The target is a serralysin-type (peptidase M10) C-terminal domain-containing protein from Microcystis: MIGGTGNDTITGGAGDDKFTFNNRNEGIDTITDFLSSQGDKIAVSAAGFGGGLAAGVAITAAQFVLGTTALNASNRFIYNTITGGLFFDGDGTGTLAAIQIATLSSKPTLTASNILVLV

The starting binder is a 93-residue minibinder: DLLKRKMKILKEYKENMRVYMFMSLKDDPFYYKKMIKALDNDDFDTLIKVAKKFAKVASGEKKDIAENLIANAENLRNLKKMIKKLKKKLANQ

Modelled complex:
Amino acid sequence: MIGGTGNDTITGGAGDDKFTFNNRNEGIDTITDFLSSQGDKIAVSAAGFGGGLAAGVAITAAQFVLGTTALNASNRFIYNTITGGLFFDGDGTGTLAAIQIATLSSKPTLTASNILVLV
Amino acid sequence: DLLKRKMKILKEYKENMRVYMFMSLKDDPFYYKKMIKALDNDDFDTLIKVAKKFAKVASGEKKDIAENLIANAENLRNLKKMIKKLKKKLANQ
């Protein structure tokens, strides 16, 4: 599933869905039915996101933070479990601001293995 | 100010962890109870220890959850250390 530019509402339905983000600055999509137990994934473009993400693999636990802001230089994705907000921060605790890319309105128990970096 | 900002972040991070643990450990009440007690007491060393024990017995998705909990608990411990260091620095001005 690709939301494209703008703020879209996406429902993946049953099965293992891949919610694809080509660039970090394409607005904030709302995903209504993300379910990690069915193999759903957030997929991000390595080129479109930058930040040293390793293409072809899931992000690491060190790159994934629960909360509202990055806590160290390795953090890249921040997941707010209260709001369902998913953010990308290109340099962690550096000067780059975190950018919200999605809201997972079902507020799933997201893990680093649910976020894949595409080639 | 830096101290106030870090204390706000600690509060927000703990609340996020509390919600995550509630949602992710529903089927693991033994580990949930131990982790939430440690979190509420700012005992992040115990939180990390219990999360590592959970990681050793968990499999599949639960192992991924455990690894996230370990990483995030380590972040909490480091943040607490930074706050303590900053408080000490300000007290010595």

The site combines the target's strand from Phe64 to Leu66, the loop after it, a loop carrying Thr81 and Ile82, and the stretch from Thr109 to Ser113, with Ser36 and Ala61 also in reach. Much of this surface consists of hydroxyl groups, exposed backbone and hydrophobic side chains. The binder meets it with helix 1, from Ile9 to Ser24, and helix 4, from Glu61 onward.

Every structure and every statement about binding here comes from calculation, not experiment. Each mutant is built on the running best, initially the starting binder, and compared with it.

## Mutant 1: position 75

This mutant has alanine in place of the binder's Asn75, which rests against the target's Leu71 and hydrogen-bonds to the target's Asn72. The result is a predicted loss, and the starting binder stands. Alanine still touches Leu71, but a methyl group cannot make the hydrogen bond, which probably explains the cost.

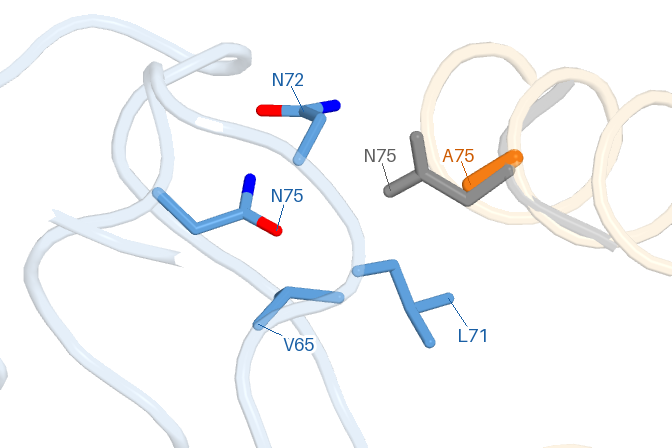
Alanine in place of Asn75 near the target's Leu71 and Asn72, with the old side chain gray, the new one orange and target residues blue. The close-ups each come from a single predicted structure, whose polar contacts are dashed; the text follows the consensus of the predictions, so the two can differ.

## Mutant 2: position 26

Serine goes in place of Lys26, a binder loop residue with no consistent target contact. The calculation sees essentially no change, and the mutation is not kept. Serine makes no lasting contact either, so the interface seems indifferent to this swap.

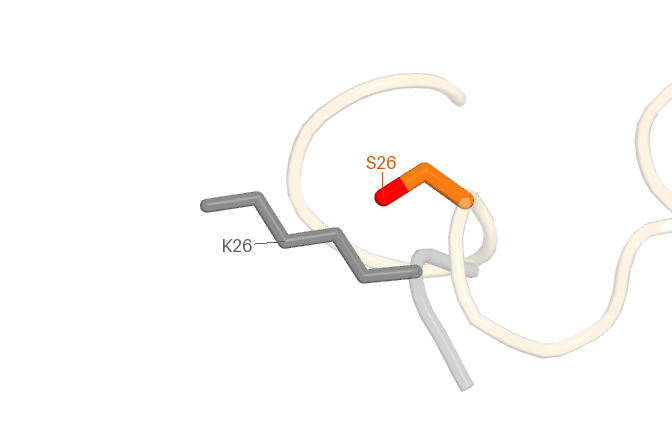
Serine in place of Lys26, with no target residue close enough to draw.

## Mutant 3: position 24

Next is threonine in place of Ser24, which sits in helix 1 against the target's Thr109. The calculation disfavors it, so serine stays. Threonine touches the same residue, and the contacts do not explain the loss. Its branched side chain may fit the helix less comfortably.

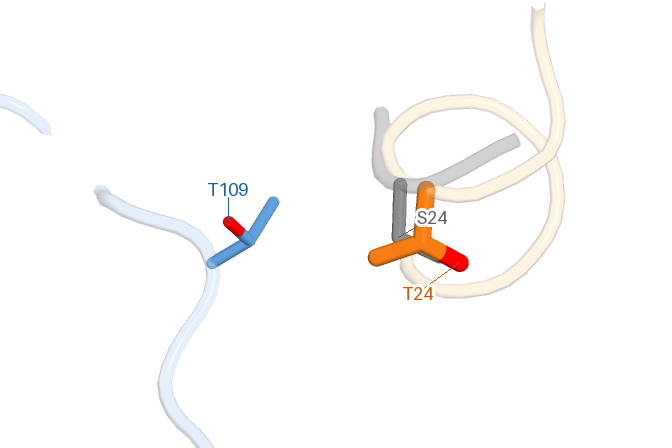
Threonine in place of Ser24, beside the target's Thr109.

## Mutant 4: position 15

Here aspartate stands in place of Glu15, a helix 1 residue lying against the target's Ile82. Predicted binding is about the same, and glutamate stays. The shorter aspartate only grazes Ile82, suggesting that this contact contributes little.

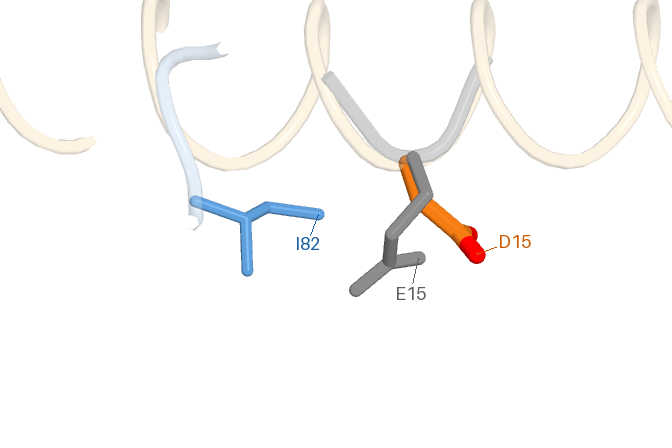
Aspartate in place of Glu15, near the target's Ile82.

## Mutant 5: position 19

This mutant puts threonine in place of Val19, which meets the target's Thr81 from helix 1. It is neutral in the calculation and is not carried forward. Threonine has nearly the shape of valine and keeps the contact, so a purely hydrophobic side chain seems unnecessary here.

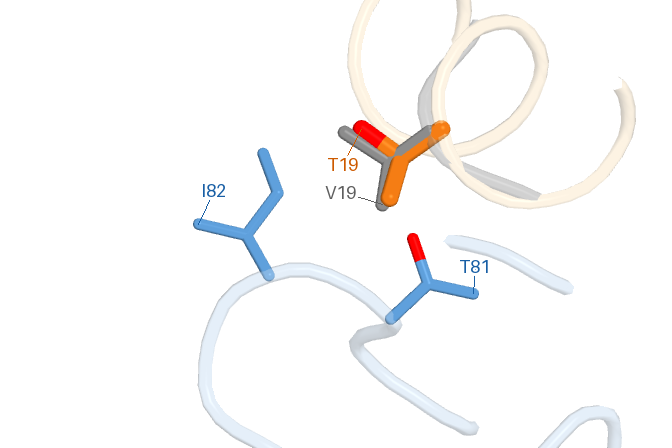
Threonine in place of Val19, with the target's Thr81 and Ile82.

## Mutant 6: position 19

Now tyrosine goes in place of the same Val19, next to the target's Thr81. There is no clear predicted gain or loss, and valine remains. The ring touches Thr81, while elsewhere the binder's Glu61 settles against the target's Ser36. Position 19 probably lies at an open rim, where extra bulk neither clashes nor helps.

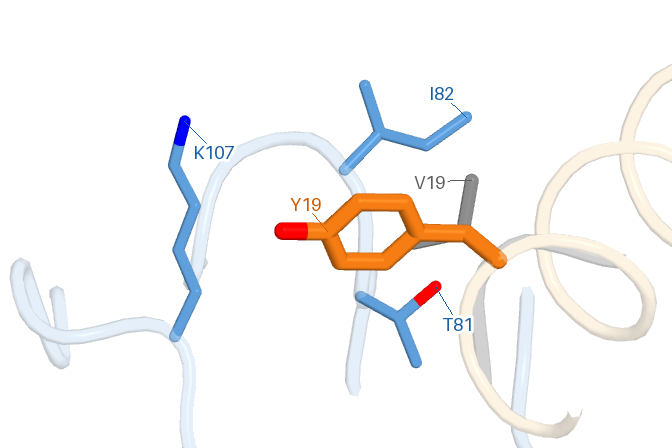
Tyrosine in place of Val19, with the target's Thr81, Ile82 and Lys107.

## Mutant 7: positions 16, 20 and 75

The binder takes serine in place of Asn16, aspartate in place of Tyr20 and histidine in place of Asn75. Asn16 touches the target's Gly67, Asn80 and Ile82 and hydrogen-bonds with Thr81. Tyr20 lies against the target's Leu66, Thr81 and Thr109 and bonds to the backbone of Leu110. The binder's Asn75 meets the target's Leu71 and Asn72.

The combination is strongly disfavored and is dropped. The calculation cannot place it reliably on the target, so there are no new contacts to read. Disturbing several hydrogen-bonding residues while putting a charge near Leu66 may be too much, but no single mutation can be blamed.

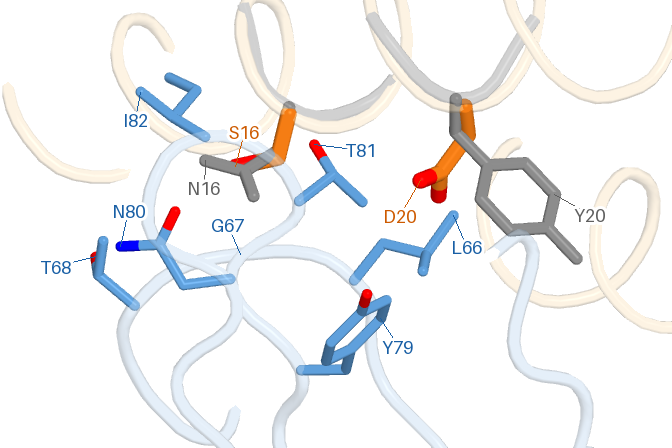
Serine in place of Asn16 and aspartate in place of Tyr20, overlaid on the earlier design's pose near the target's Leu66 and Thr81.

## Mutant 8: position 20

This mutant has threonine in place of Tyr20, whose ring spans the target's Leu66, Thr81 and Thr109 and whose hydroxyl reaches the Leu110 backbone. It brings a predicted gain and becomes the running best.

Threonine gives up Thr109 and Leu110, but keeps Leu66 and hydrogen-bonds to Thr81. The binder's Asn16 gains Leu66 and a bond to the target's Asn80, while losing Ile82 and its own backbone bond to Thr81. The binder's Met23 reaches the target's Pro108, and Ser24 leaves Thr109. The benefit may come from helix 1 resettling as much as from threonine itself.

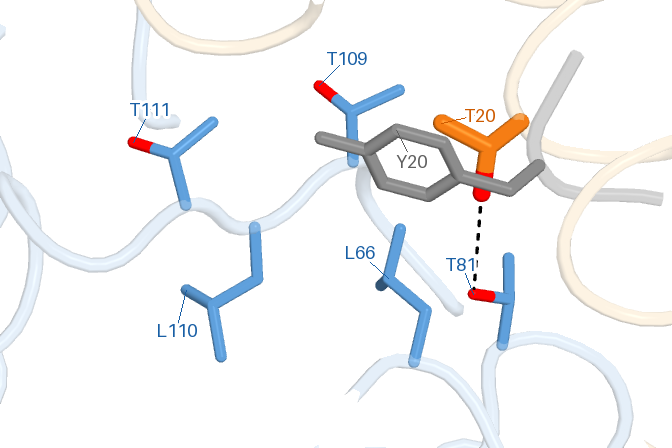
Threonine in place of Tyr20, among the target's Leu66, Thr81, Thr109 and Leu110.

## Mutant 9: position 79

Tyrosine goes in place of the binder's Leu79, which touches the target's Leu71 from helix 4. A predicted loss follows, and leucine is kept. Tyrosine still meets Leu71, but the binder's Glu61 loses a hydrogen bond to the target's Thr109. The larger ring may nudge the helix, though that link is uncertain.

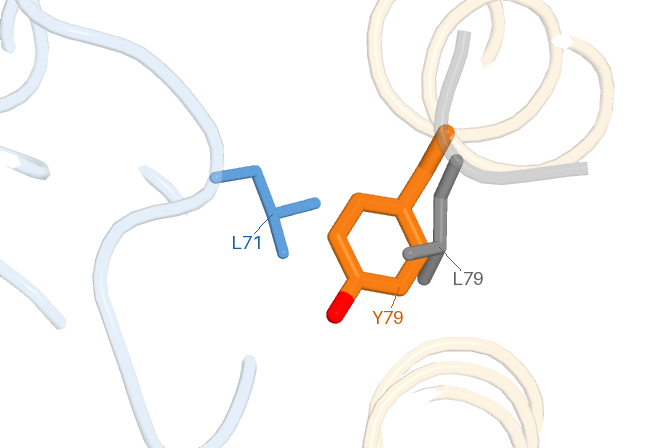
Tyrosine in place of Leu79, beside the target's Leu71.

## Mutant 10: positions 12, 15 and 68

This mutant combines leucine in place of Glu12, aspartate in place of Glu15 and arginine in place of Asn68. On the target, Glu12 hydrogen-bonds to Thr68, Glu15 touches Ile82, and Asn68 sits against Phe64 and Thr111.

The predicted loss is large, and the mutant is discarded. No trustworthy bound arrangement emerges. Aspartate at 15 is neutral alone in mutant 4, so suspicion falls on leucine, which cannot hydrogen-bond to Thr68, and on the long, positive arginine. Their effects cannot be separated.

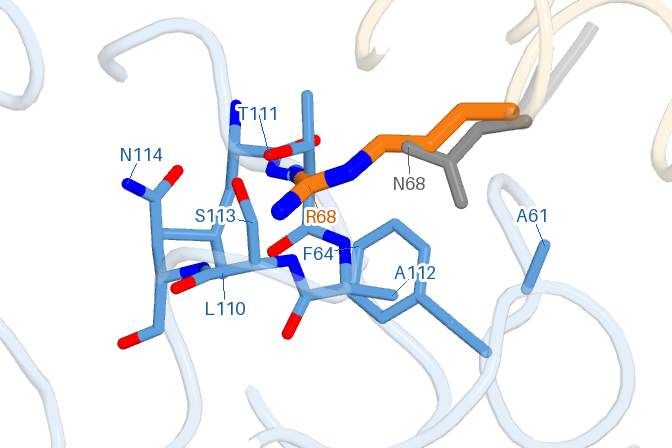
Arginine in place of Asn68, overlaid on the earlier design's pose near the target's Phe64, Thr111 and Ala112.

## Mutant 11: position 68

Here aspartate stands in place of Asn68, the helix 4 residue against the target's Phe64 and Thr111. The calculation favors it, making this the new running best.

Aspartate keeps those contacts and adds a hydrogen bond to the backbone of the target's Ala112. That residue begins a short helix, where a free backbone NH suits a carboxylate, a likely reason for the gain. Elsewhere, the binder's Ser24 bonds to the target's Thr109, Ile65 touches Thr109, and Asp64 leans on Ser113. The binder's Val19 loses its Thr81 contact, Thr20 its bond to Thr81, and Glu61 its bond to Thr109.

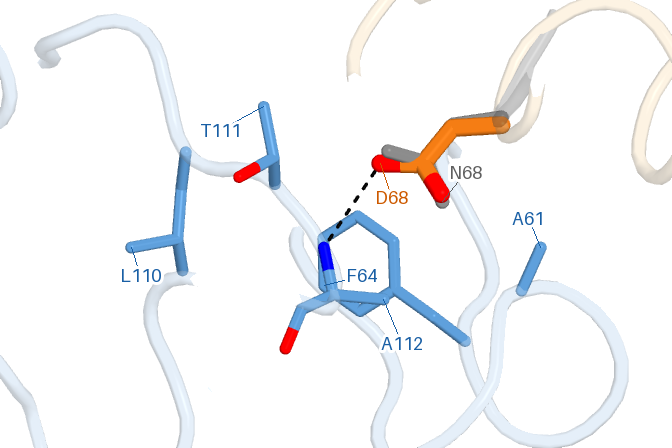
Aspartate in place of Asn68, with the target's Phe64, Thr111 and Ala112.

## Mutant 12: position 72

This mutant puts tyrosine in place of the binder's Asn72, which touches the target's Leu66 and hydrogen-bonds to its backbone. It is heavily disfavored by the calculation, and asparagine stays.

The ring contacts the target's Phe64 and Leu66, but the backbone bond is gone. In helix 1, Glu12 no longer rests on the target's Thr68, and Tyr13 loses Gly67 and a bond to the Thr69 backbone. A small amide probably satisfies the edge of the strand, whereas a ring leaves it unpaired and displaces neighboring contacts.

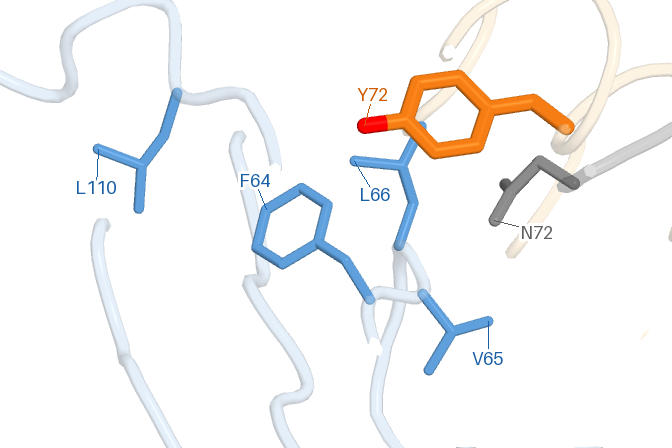
Tyrosine in place of the binder's Asn72, beside the target's Phe64, Val65 and Leu66.

## Mutant 13: positions 13, 17 and 20

Helix 1 receives serine in place of Tyr13, valine in place of Met17 and tyrosine in place of Thr20. Tyr13 covers the target's Val65, Leu66, Gly67, Thr69 and Leu71 and bonds to the Thr69 backbone. Met17 has no regular target contact, and Thr20 touches Leu66.

Together they give a predicted gain, and all are carried into the running best. Ser13 only brushes Leu66 and Leu71, Val17 now meets Leu66, and Tyr20 touches Leu66 and Thr81 and regains its bond to the Leu110 backbone. The binder's Asn16 recovers its backbone bond to Thr81 but loses the one to Asn80. Val19 returns to Thr81, and Leu79 leaves the target's Leu71.

Removing the ring at 13 may let the helix sit differently around Leu66, although no mutation can be credited alone. Set beside mutant 8, this suggests that the preferred residue at 20 depends on its surroundings.

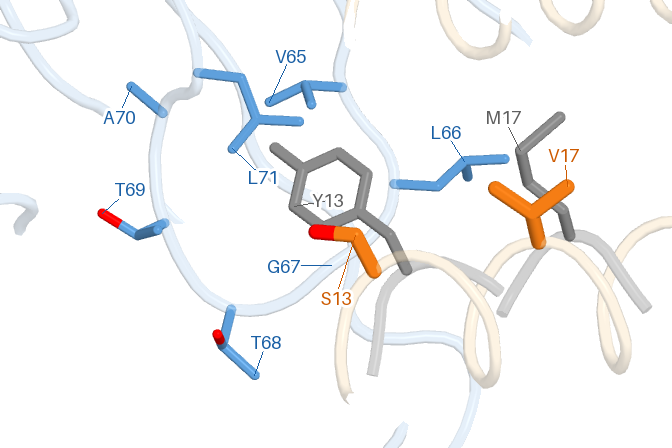
Serine in place of Tyr13 and valine in place of Met17, along the target's Val65 to Leu71.

## Mutant 14: position 16

Histidine goes in place of Asn16, which contacts the target's Leu66, Gly67, Asn80 and Ile82 and hydrogen-bonds to the side chain and backbone of Thr81. The computed outcome is level, so asparagine remains. Histidine preserves this network and also touches the target's Thr68, as Glu12 stops resting there. Like an amide, its ring can donate and accept hydrogen bonds, which probably makes it an adequate substitute.

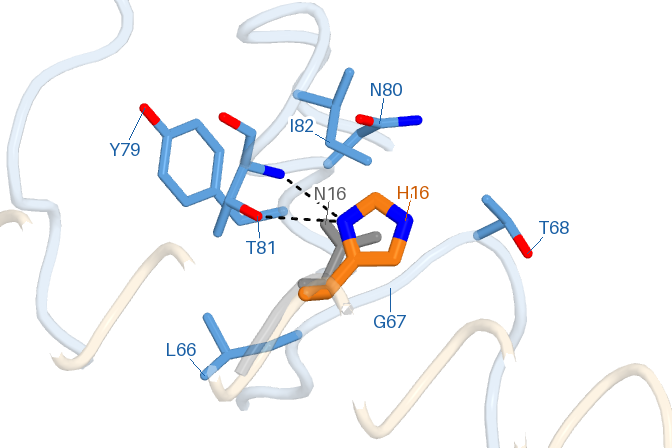
Histidine in place of Asn16, among the target's Gly67, Thr68, Asn80, Thr81 and Ile82.

## Mutant 15: positions 19, 68 and 72

The binder takes leucine in place of Val19, proline in place of Asp68 and tyrosine in place of Asn72. On the target, Val19 touches Thr81, Asp68 meets Phe64 and Thr111 and bonds to the Ala112 backbone, and the binder's Asn72 bonds to the Leu66 backbone.

A large predicted loss leaves the running best unchanged. Leu19 adds Ile82, Pro68 retains only Thr111, and Tyr72 lies against Phe64 and Leu66. Neither Pro68 nor Tyr72 keeps its predecessor's hydrogen bond. Tyr72 is costly alone in mutant 12 and may be enough to explain this, though proline could also distort helix 4.

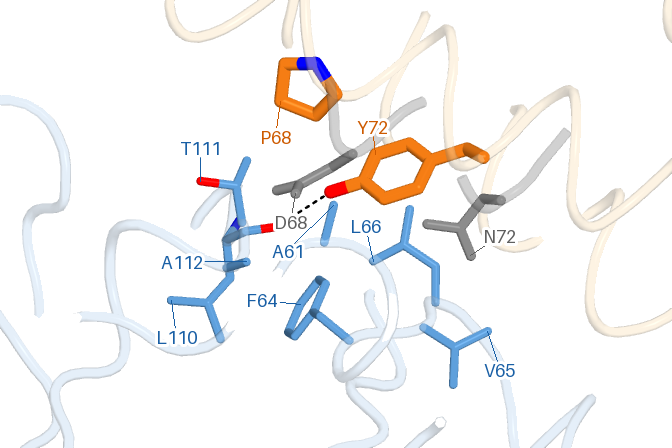
Tyrosine in place of the binder's Asn72 and proline in place of Asp68, near the target's Phe64, Leu66, Thr111 and Ala112.

## Mutant 16: position 90

This mutant has alanine in place of Leu90, near the end of helix 4 and without a stable target contact. The prediction hardly moves, and leucine stays. Alanine is likewise out of contact, presumably too far away to matter.

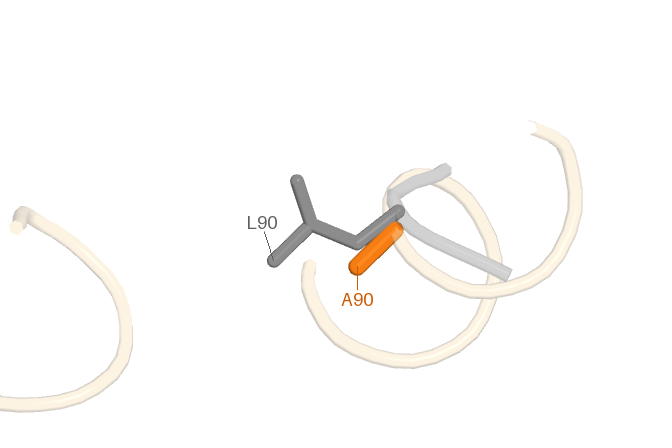
Alanine in place of Leu90, with no target residue near enough to show.

## Mutant 17: position 64

Here alanine stands in place of Asp64, which touches the target's Thr111 and Ser113 and hydrogen-bonds to the latter. The calculation favors neither version, so aspartate remains. Alanine keeps only Thr111. The bond to Ser113 appears dispensable, perhaps because water can replace it at an exposed edge.

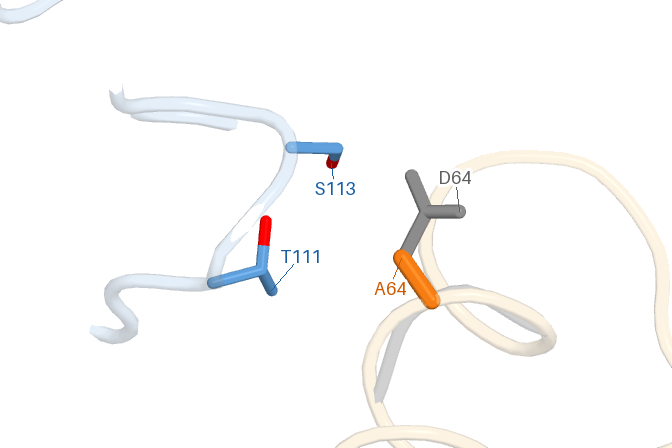
Alanine in place of Asp64, beside the target's Thr111 and Ser113.

## Mutant 18: positions 20, 67 and 71

This mutant combines histidine in place of Tyr20, aspartate in place of Glu67 and tryptophan in place of Ala71. Tyr20 meets the target's Leu66, Thr81 and Leu110 backbone. In helix 4, Glu67 skims the target's Ala61 and Ala71 rests against it.

The set is disfavored by the calculation and is not kept. His20 retains only Leu66, Asp67 still skims Ala61, and Trp71 covers Ala61 and Ala62. The binder's Ser24 and Ile65 lose the target's Thr109, and Glu61 loses its bond to Ser36. The shorter reach at 20 or the bulk at 71 could be responsible.

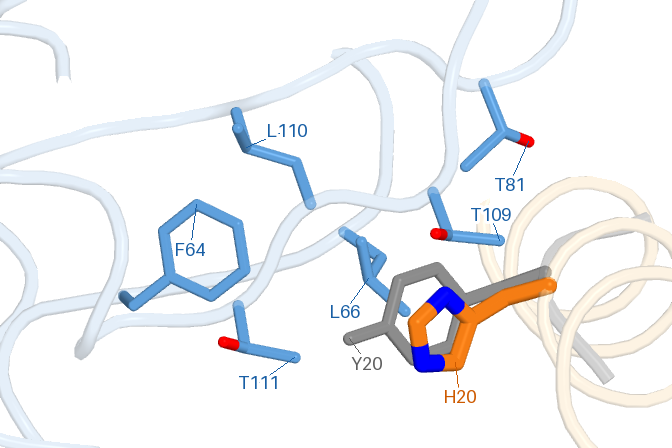
Histidine in place of Tyr20, near the target's Leu66, Thr81 and Leu110.

## The overall best

Mutant 13 is the overall best, with a large predicted gain over the start and a confidently modelled interface. It differs from the starting binder by Ser13, Val17 and Asp68, since position 20 has returned to tyrosine.

Its sequence is: DLLKRKMKILKESKENVRVYMFMSLKDDPFYYKKMIKALDNDDFDTLIKVAKKFAKVASGEKKDIAEDLIANAENLRNLKKMIKKLKKKLANQ

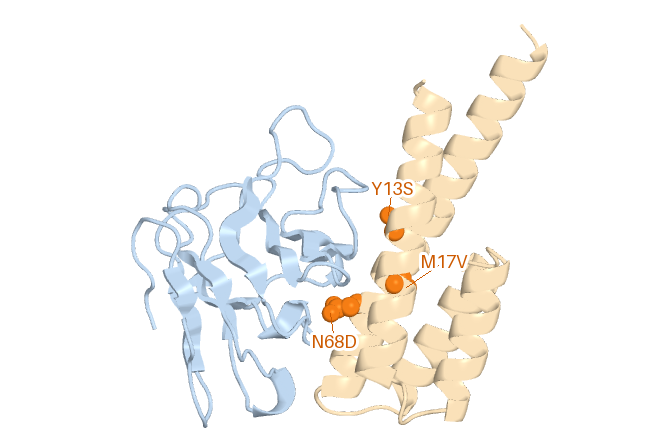
The final complex, with the target pale blue, the binder pale orange and side chains that differ from the start as orange spheres.

## What this target wants

The predictions favor polar side chains that pair with the target's exposed backbone. On the binder, that means asparagine at 72 for the Leu66 backbone, aspartate at 68 for Ala112, and asparagine or histidine at 16 for Thr81. They also favor the binder's Asn75 over alanine, probably for its bond to the target's Asn72.

Around the target's Leu66, they favor Ser13, Val17 and Tyr20 as a set, while threonine is preferred at 20 in the starting background. Binder positions 15, 19, 26, 64 and 90 tolerate the single mutations tried.

The clearest thing to avoid is tyrosine at binder position 72. Threonine at 24 and tyrosine at 79 are also disfavored. Arginine or proline at 68, leucine at 12, serine at 16, aspartate or histidine at 20, histidine at 75 and tryptophan at 71 appear only in disfavored combinations, so the case against each is weaker.